# Nanobody mutations against an activator of Hsp90 ATPase homologue

The target is an Activator of Hsp90 ATPase homologue 1/2-like C-terminal domain-containing protein from Bacteroidota.

Target sequence: MKPGNLVATVLVGSPLDIVWKNWITPEDIKKWNIPFDNWCCPVVENEVKEGGRFFFRMETKDGREGFDHKGKYDEVIPLQYIKYTQDDGRKSVIEFQQIDRNTIVRESFEPEKLVPDEVQQEFCQSVLQRFKTYVEEKDEIAEQIKSG

Starting nanobody: QVQLVESGGGSVQAGGSLRLSCAASGSIGSNSFVGWFRQAPGKEREGVAALNTDRGKAYYANSVKGRFTVSLDNAKNTVYLQMNSLKPEDTALYYCAASRNEPPRNFFKGNAHYWGQGTQVTVSA

Structure prediction before any mutation:
């Protein structure tokens, strides 16, 4: 763990391969990468490989406010971790660890200086929580269809 | 339209306390965030504290957390900043600010829609 980094963690009640797929797939990202109520993520470009780029647009549903999350993947080890650098130079690591039939997703990131640490940590944690909810609900629906 | 007028600035010795007030001329509760910025001579303006008006959640710059408290009195349409354990580094011009429909991150980056004129706080060693 790099000193000064902020950390957010979630335990997802789904296997690693399902969690990984939902993390990297643009159509899924558009559905879970929503930072606040009344916001959406209408544009996702995600080239998940070393040297690949990503671009996520988050904005209010009326389109009046928004921001971009963009950068470059430094290292991608499928089903294990992703290292990336945002365009402002801040580095992050996303780690995936399967425990039994569940998956721990842990994001460690360099904070930006103008924003309180609590604000940044809460933002990241809330997005991870939305990801957890999205994957678990989608997985439950798929299990019900298979069982039915 | 919201007009913001700060008061309560002044001089105090290190370790002392001050309470800043920000009277609003329009409904302050219709803004997503209300809070305080400060700017010392030759430095960038920085966010100090903000209050999410819907949730009642307060956020603080790392340098002031545990010492400063932001609050809102809806009946008086007034935002407060209680500053305790003041340090010489807290010397600055303090601005009240309000913003509509912004994430906390954007507010702290200075993306507020309404600004006061500022009130001076000076903390001597």
């Amino acid at each position: 763990m790099k000193p000064g980094n902020l950390v957010a963690t979630v335990l997802v009640g789904s296997p690693l391969d399902i969690v990984w797929k939902n993390w990297i797939t643009p159509e899924d990202i558009k559905k879970w990468n929503i930072p606040f109520d009344n916001w959406c993520c209408p544009v996702v470009e995600n080239e998940v490989k070393e040297g690949g780029r990503f671009f996520f647009r988050m904005e209010t549903k009326d389109g009046r406010e928004g921001f971009d999350h963009k950068g470059k993947y430094d290292e991608v080890i499928p089903l294990q971790y992703i290292k990336y650098t945002q365009d402002d130079g801040r580095k992050s690591v996303i780690e995936f660890q399967q425990i039994d039939r569940n998956t721990i997703v842990r994001e460690s990131f360099e904070p930006e200086k103008l924003v309180p640490d609590e604000v940044q940590q809460e933002f990241c944690q809330s997005v991870l929580q939305r990801f957890k909810t999205y994957v678990e609900e989608k997985d439950e629906i798929a299990e019900q269809i298979k069982s039915g | 339209q919201v007009q913001l007028v700060e008061s309560g600035g002044g001089s105090v010795q290190a370790g002392g306390s001050l309470r800043l007030s920000c009277a609003a001329s329009g409904s302050i509760g219709s803004n997503s965030f209300v809070g305080w910025f400060r700017q010392a001579p030759g430095k960038e303006r920085e966010g100090v504290a903000a209050l999410n008006t819907d949730r009642g959640k307060a956020y603080y710059a790392n340098s002031v957390k545990g010492r400063f408290t932001v609050s809102l009195d809806n009946a008086k349409n007034t935002v407060y900043l209680q500053m305790n354990s003041l340090k010489p580094e807290d010397t600055a011009l303090y601005y009240c600010a309000a913003s509509r429909n912004e994430p906390p991150r954007n507010f702290f980056k200075g993306n507020a829609h309404y600004w006061g004129q500022g009130t001076q706080v000076t903390v001597s060693a």

All structures and mutation effects here come from computed predictions, not measurements.

## The region of target Glu112, Val115 and Glu122

With alanine in place of Arg105, in CDR3, the nanobody is a better predicted binder. The arginine forms a salt bridge with target Glu112 and rests against Val115, while alanine keeps only the valine contact. Binder Lys109 also pairs with Glu112, so a second long cation may add more crowding than attraction. This variant becomes the template for further mutations.

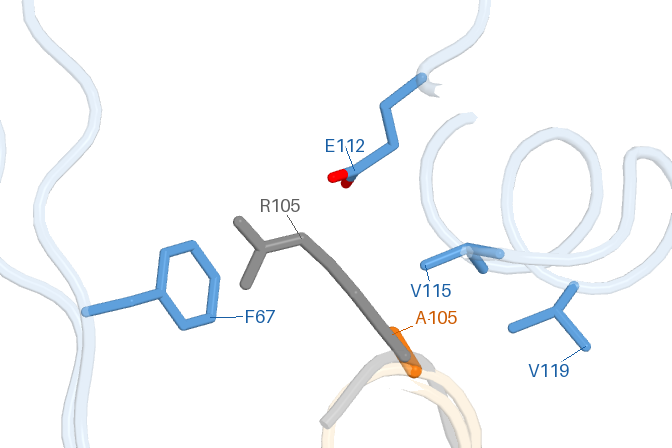
Alanine (orange) in place of Arg105 (gray), with target Phe67, Glu112, Val115 and Val119 in blue. Only one of the repeated predictions is pictured each time, with dashes for its possible hydrogen bonds; the text follows the consensus of the predictions, so the two can differ.

Proline in place of Lys57, in CDR2, is disfavored by the calculation. The lysine bridges Glu118 and Glu122 on a target helix, and the variant cannot be placed reliably on the target. Besides removing the charge, proline restricts the backbone and may distort CDR2. The template keeps Lys57.

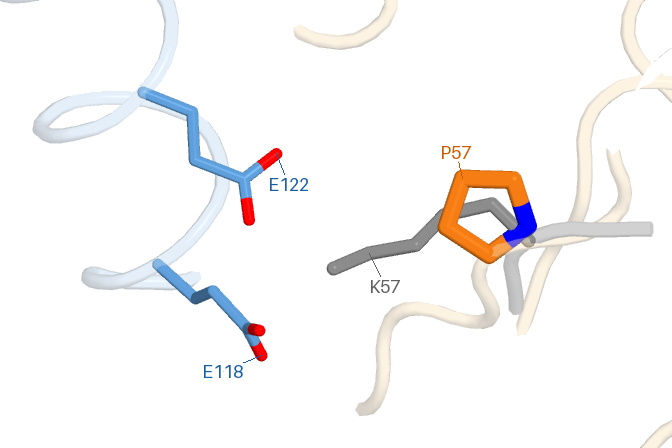
Proline in place of Lys57, with target Glu118 and Glu122.

Glutamine in place of Lys109, in CDR3, weakens the modelled interaction. Lysine pairs with target Glu112 and lies against Val115, whereas the variant has no dependable binding position. Glutamine can form hydrogen bonds but is neutral, which suggests that the positive charge matters here. The mutation is dropped.

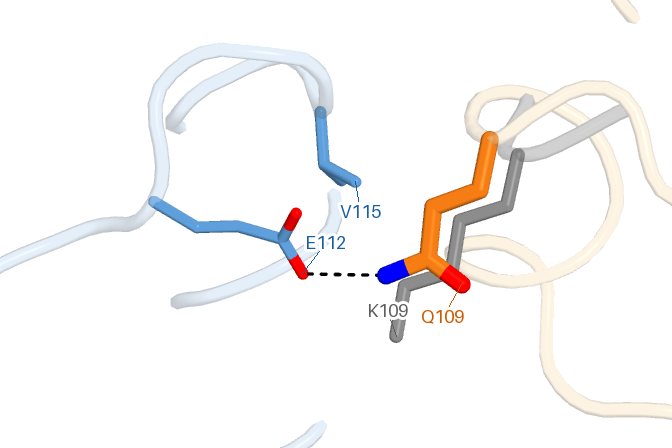
Glutamine in place of Lys109, with target Glu112 and Val115.

A CDR3 variant with serine in place of Asn101, tryptophan in place of Phe108 and arginine in place of Lys109 is favored by the calculation. In the template, Phe108 meets target Pro116 alone; the larger tryptophan covers Val115, Pro116 and Val119, a nonpolar patch suited to a broad ring. Arginine retains the bridge to target Glu112, though it leaves Val115 and approaches the like-charged Arg90. Position 101 only grazes the target with either residue.

Elsewhere, binder Arg55 gains a salt bridge to target Glu122, and binder Lys65 loses one to Glu118. Wider nonpolar coverage is a plausible source of the gain, but the mutations cannot be credited separately. All three enter the template.

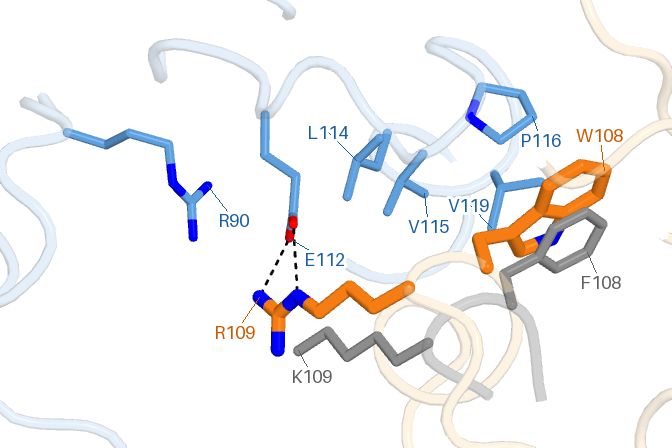
Tryptophan in place of Phe108 and arginine in place of Lys109, with target Arg90, Glu112, Val115, Pro116 and Val119.

Asparagine in place of Arg109 makes the nanobody far less likely to bind, by the model. The arginine's partner is target Glu112, and the variant yields no trustworthy arrangement of the complex. As with glutamine, a neutral amide seems a poor substitute for a cation facing this carboxylate. Arg109 stays.

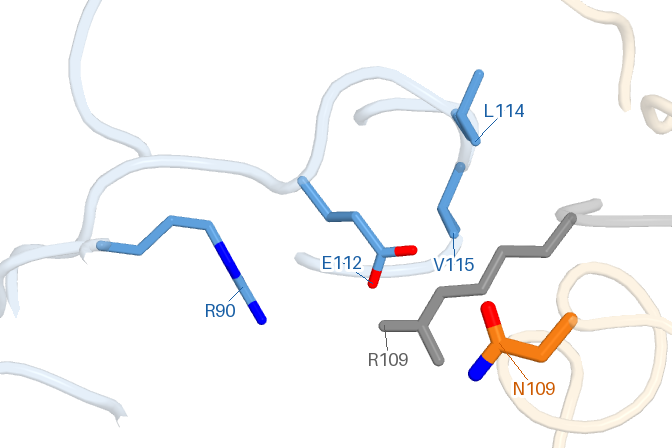
Asparagine in place of Arg109, with target Arg90, Glu112, Leu114 and Val115.

Methionine in place of Lys57 leaves predicted binding about the same. The salt bridges to target Glu118 and Glu122 disappear, and methionine finds no lasting partner. Those bridges therefore look dispensable in this template, and the earlier proline result may owe more to backbone shape than to charge. The template retains lysine.

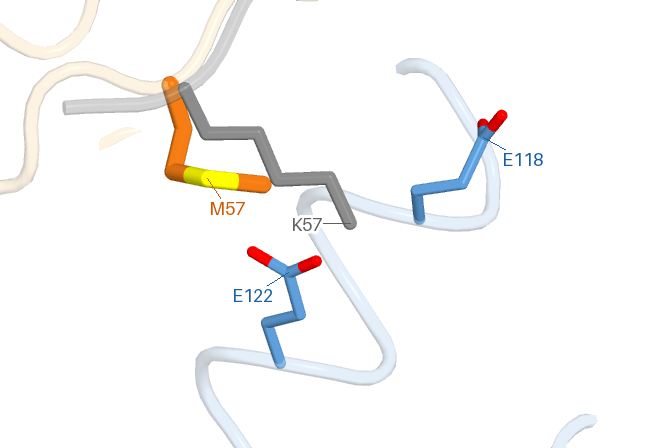
Methionine in place of Lys57, with target Glu118 and Glu122.

## CDR3 and the target's aromatic residues

Combining leucine in place of Glu102, leucine in place of Pro104 and aspartate in place of Trp108 gives a much poorer predicted binder. In the template, Glu102 sits near the like-charged target Glu65, Pro104 contacts target Val119 and Phe123, and Trp108 covers the patch around target Pro116. The variant's placement is too uncertain to read contacts from. A carboxylate facing that nonpolar patch could outweigh any relief of repulsion at 102, although either leucine may also contribute. None is kept.

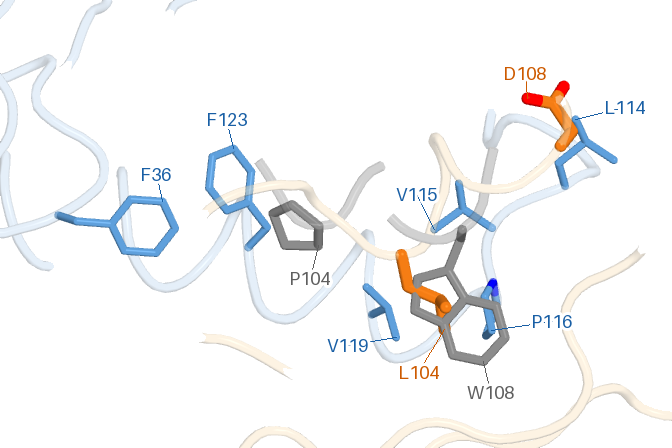
Aspartate in place of Trp108 and leucine in place of Pro104, laid onto the template's pose, with target Phe36, Val115, Pro116, Val119 and Phe123.

The modelled interaction gets much weaker with phenylalanine in place of Pro103, methionine in place of Ala105 and leucine in place of Trp108. Pro103 normally rests on target Trp39 and Phe67, Ala105 brushes target Glu112 and Val115, and Trp108 spans target Val115, Pro116 and Val119. No convincing complex emerges for the variant. Extra bulk at 103 and 105 may crowd the loop, while leucine offers less surface than tryptophan. The template is unchanged.

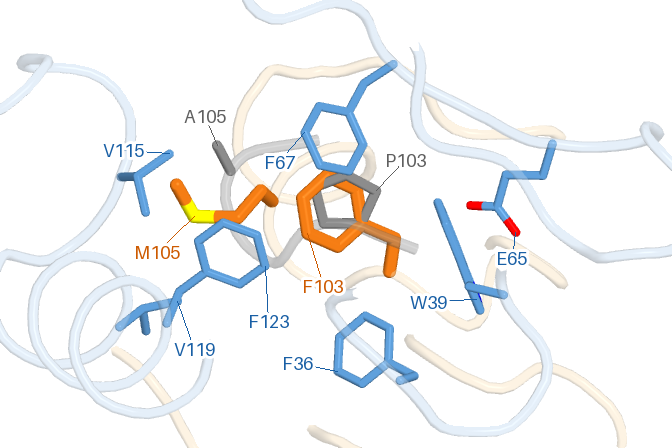
Phenylalanine in place of Pro103 and methionine in place of Ala105, with target Phe36, Trp39, Phe67, Val115 and Phe123.

Isoleucine in place of Ser101, threonine in place of Pro103 and isoleucine in place of Pro104 are together strongly disfavored by the calculation. Ser101 has only marginal contact, but the two prolines lie against target Trp39, Phe67, Val119 and Phe123. The model cannot position this variant with confidence. Three beta-branched residues may reshape the loop, and threonine brings a hydroxyl to an aromatic surface. These mutations are set aside.

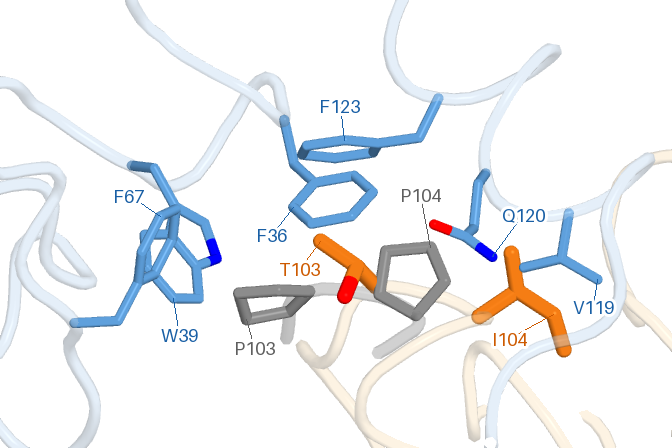
Threonine in place of Pro103 and isoleucine in place of Pro104, overlaid on the template's pose, with target Trp39, Phe67, Val119 and Phe123.

With leucine in place of Pro103, the modelled interaction gets much stronger. Leucine keeps the contacts with target Trp39 and Phe67 and also reaches Phe123, so it probably fills the space among these rings more fully. Its neighbors gain contacts too: binder Ser101 hydrogen-bonds to target Glu65, and binder Glu102 leans on target Phe36 and hydrogen-bonds to Asn38. Binder Arg109 is no longer close to target Arg90, while binder His113 loses a hydrogen bond to Glu65. Leu103 joins the template.

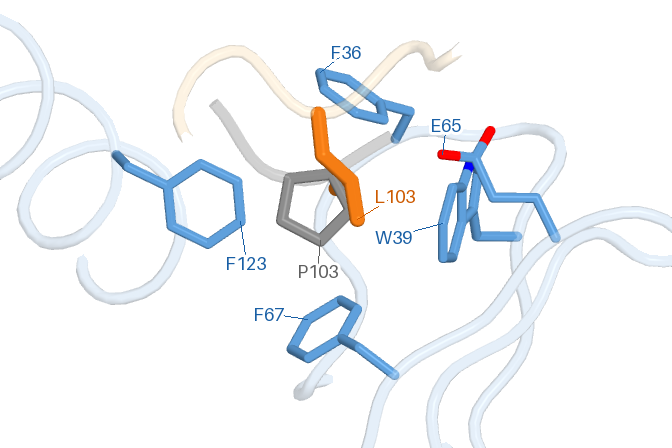
Leucine in place of Pro103, with target Phe36, Trp39, Glu65, Phe67 and Phe123.

A variant carrying leucine in place of Arg100, isoleucine in place of Leu103 and glycine in place of Pro104 is about as likely to bind as the template, by the model. Position 100 skims target Glu65 either way. Isoleucine holds target Trp39 and Phe67 but trades Phe123 for Pro35, and glycine gives up most of the proline's contact with target Val119 and Phe123. The contacts do not explain why this loss is tolerated, but proline at 104 is evidently not essential in this combination. The template stands.

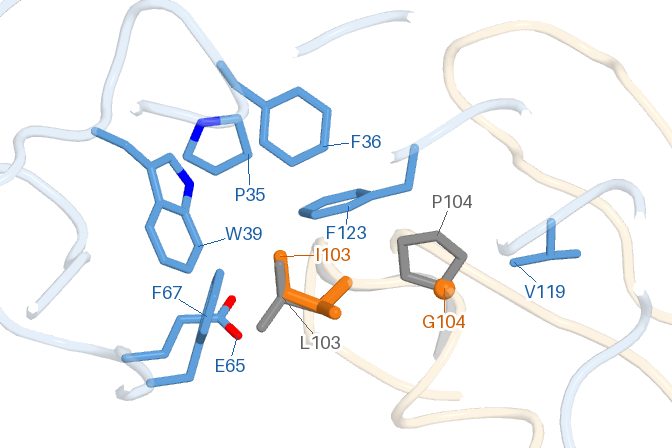
Isoleucine in place of Leu103 and glycine in place of Pro104, with target Pro35, Trp39, Phe67, Val119 and Phe123.

## The acidic rim and the rings beside it

Aspartate in place of His113, late in CDR3, makes no appreciable difference to predicted binding. Neither side chain has a persistent target contact in this background, which probably explains the tolerance for a new charge. His113 remains.

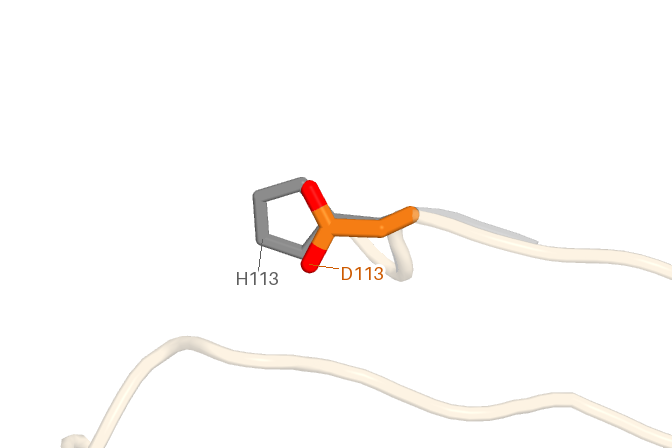
Aspartate in place of His113, with no target residue near enough to draw.

Arginine in place of Lys57, aspartate in place of Pro104 and leucine in place of Asn106 produce a far poorer predicted binder. Arginine preserves the bridge to target Glu122, and position 106 still hardly meets target Glu65. Aspartate stays against target Val119 but loses Phe123. Binder Glu102 also loses its hydrogen bonds to target Asn38 and Glu65, though Leu103 picks up target Phe36. Burying a charge at 104 is a likely cost, but no variant isolates it. The combination is not carried forward.

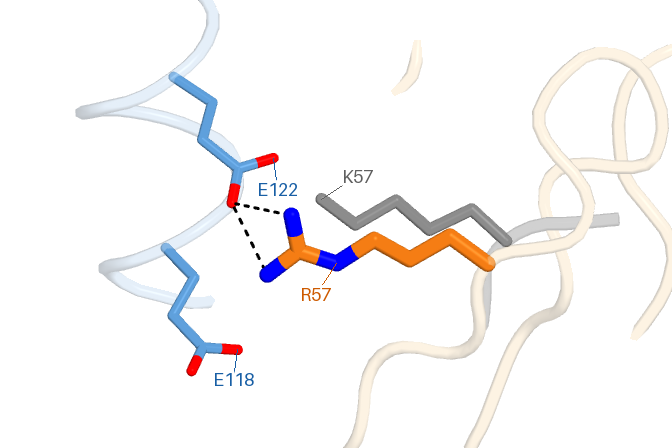
Arginine in place of Lys57, with target Glu118 and Glu122.

With lysine in place of Tyr59 in CDR2, tryptophan in place of Glu102 and tyrosine in place of Asn106, the nanobody is less likely to bind, by the model. Lysine keeps the packing against target Glu118 and Val119 and replaces a hydrogen bond to Glu122 with salt bridges to both glutamates. Tryptophan spreads over target Phe36, Asn38, Trp39 and Glu65 but lacks the glutamate's hydrogen bonds to Asn38 and Trp39. Tyr106 finds no stable partner. The lost hydrogen bonds may be worth more than the added contacts, and the template stays as it is.

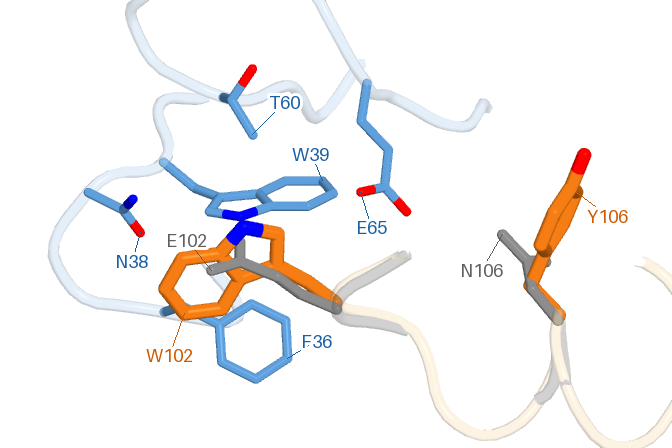
Tryptophan in place of Glu102 and tyrosine in place of Asn106, with target Phe36, Asn38, Trp39, Thr60 and Glu65.

Alanine in place of Leu103 is disfavored by the calculation. It touches target Phe36, Trp39 and Phe67 but falls short of Phe123, and binder Glu102 again loses its hydrogen bonds to target Asn38 and Glu65. A larger aliphatic side chain thus appears both to fill the aromatic site and to position the neighboring residue. Leucine is retained.

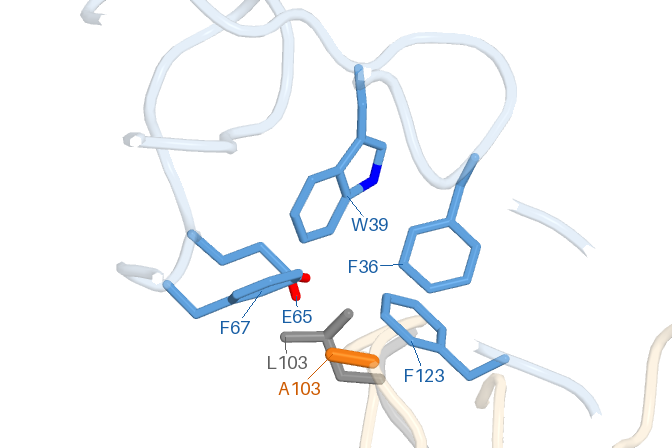
Alanine in place of Leu103, with target Phe36, Trp39, Glu65, Phe67 and Phe123.

## The whole interface

The best design carries serine in place of Asn101, leucine in place of Pro103, alanine in place of Arg105, tryptophan in place of Phe108 and arginine in place of Lys109. It is a far better predicted binder than the starting nanobody, and its interface is modelled with confidence.

Final nanobody: QVQLVESGGGSVQAGGSLRLSCAASGSIGSNSFVGWFRQAPGKEREGVAALNTDRGKAYYANSVKGRFTVSLDNAKNTVYLQMNSLKPEDTALYYCAASRSELPANFWRGNAHYWGQGTQVTVSA

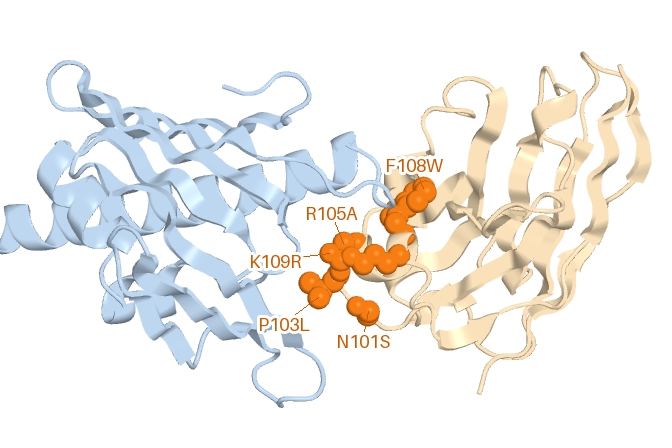
The final complex, with the target pale blue, the nanobody pale orange and the side chains that differ from the start as orange spheres.

The predictions favor a CDR3 that presents a nonpolar face to this target. Binder position 103 does best with a medium-sized aliphatic residue, such as leucine among target Trp39, Phe67 and Phe123. Compact, uncharged residues suit 104 and 105, and the best design sets a broad aromatic ring at 108 over target Val115 and Pro116.

Around that face, the model prefers a cation at binder position 109 for target Glu112. The favored design also keeps hydrogen bonds from binder Glu102 to target Asn38 and Trp39, and from binder Tyr59 to target Glu122, though neither position is tested alone. The charge at binder position 57 and the side chain at 113 seem to matter less.

The calculations argue against neutral amides at 109, proline at 57 and shrinking 103 to alanine. On the less certain evidence of combined mutations, they also discourage aspartate at 104 or 108, where the target offers mainly nonpolar surface.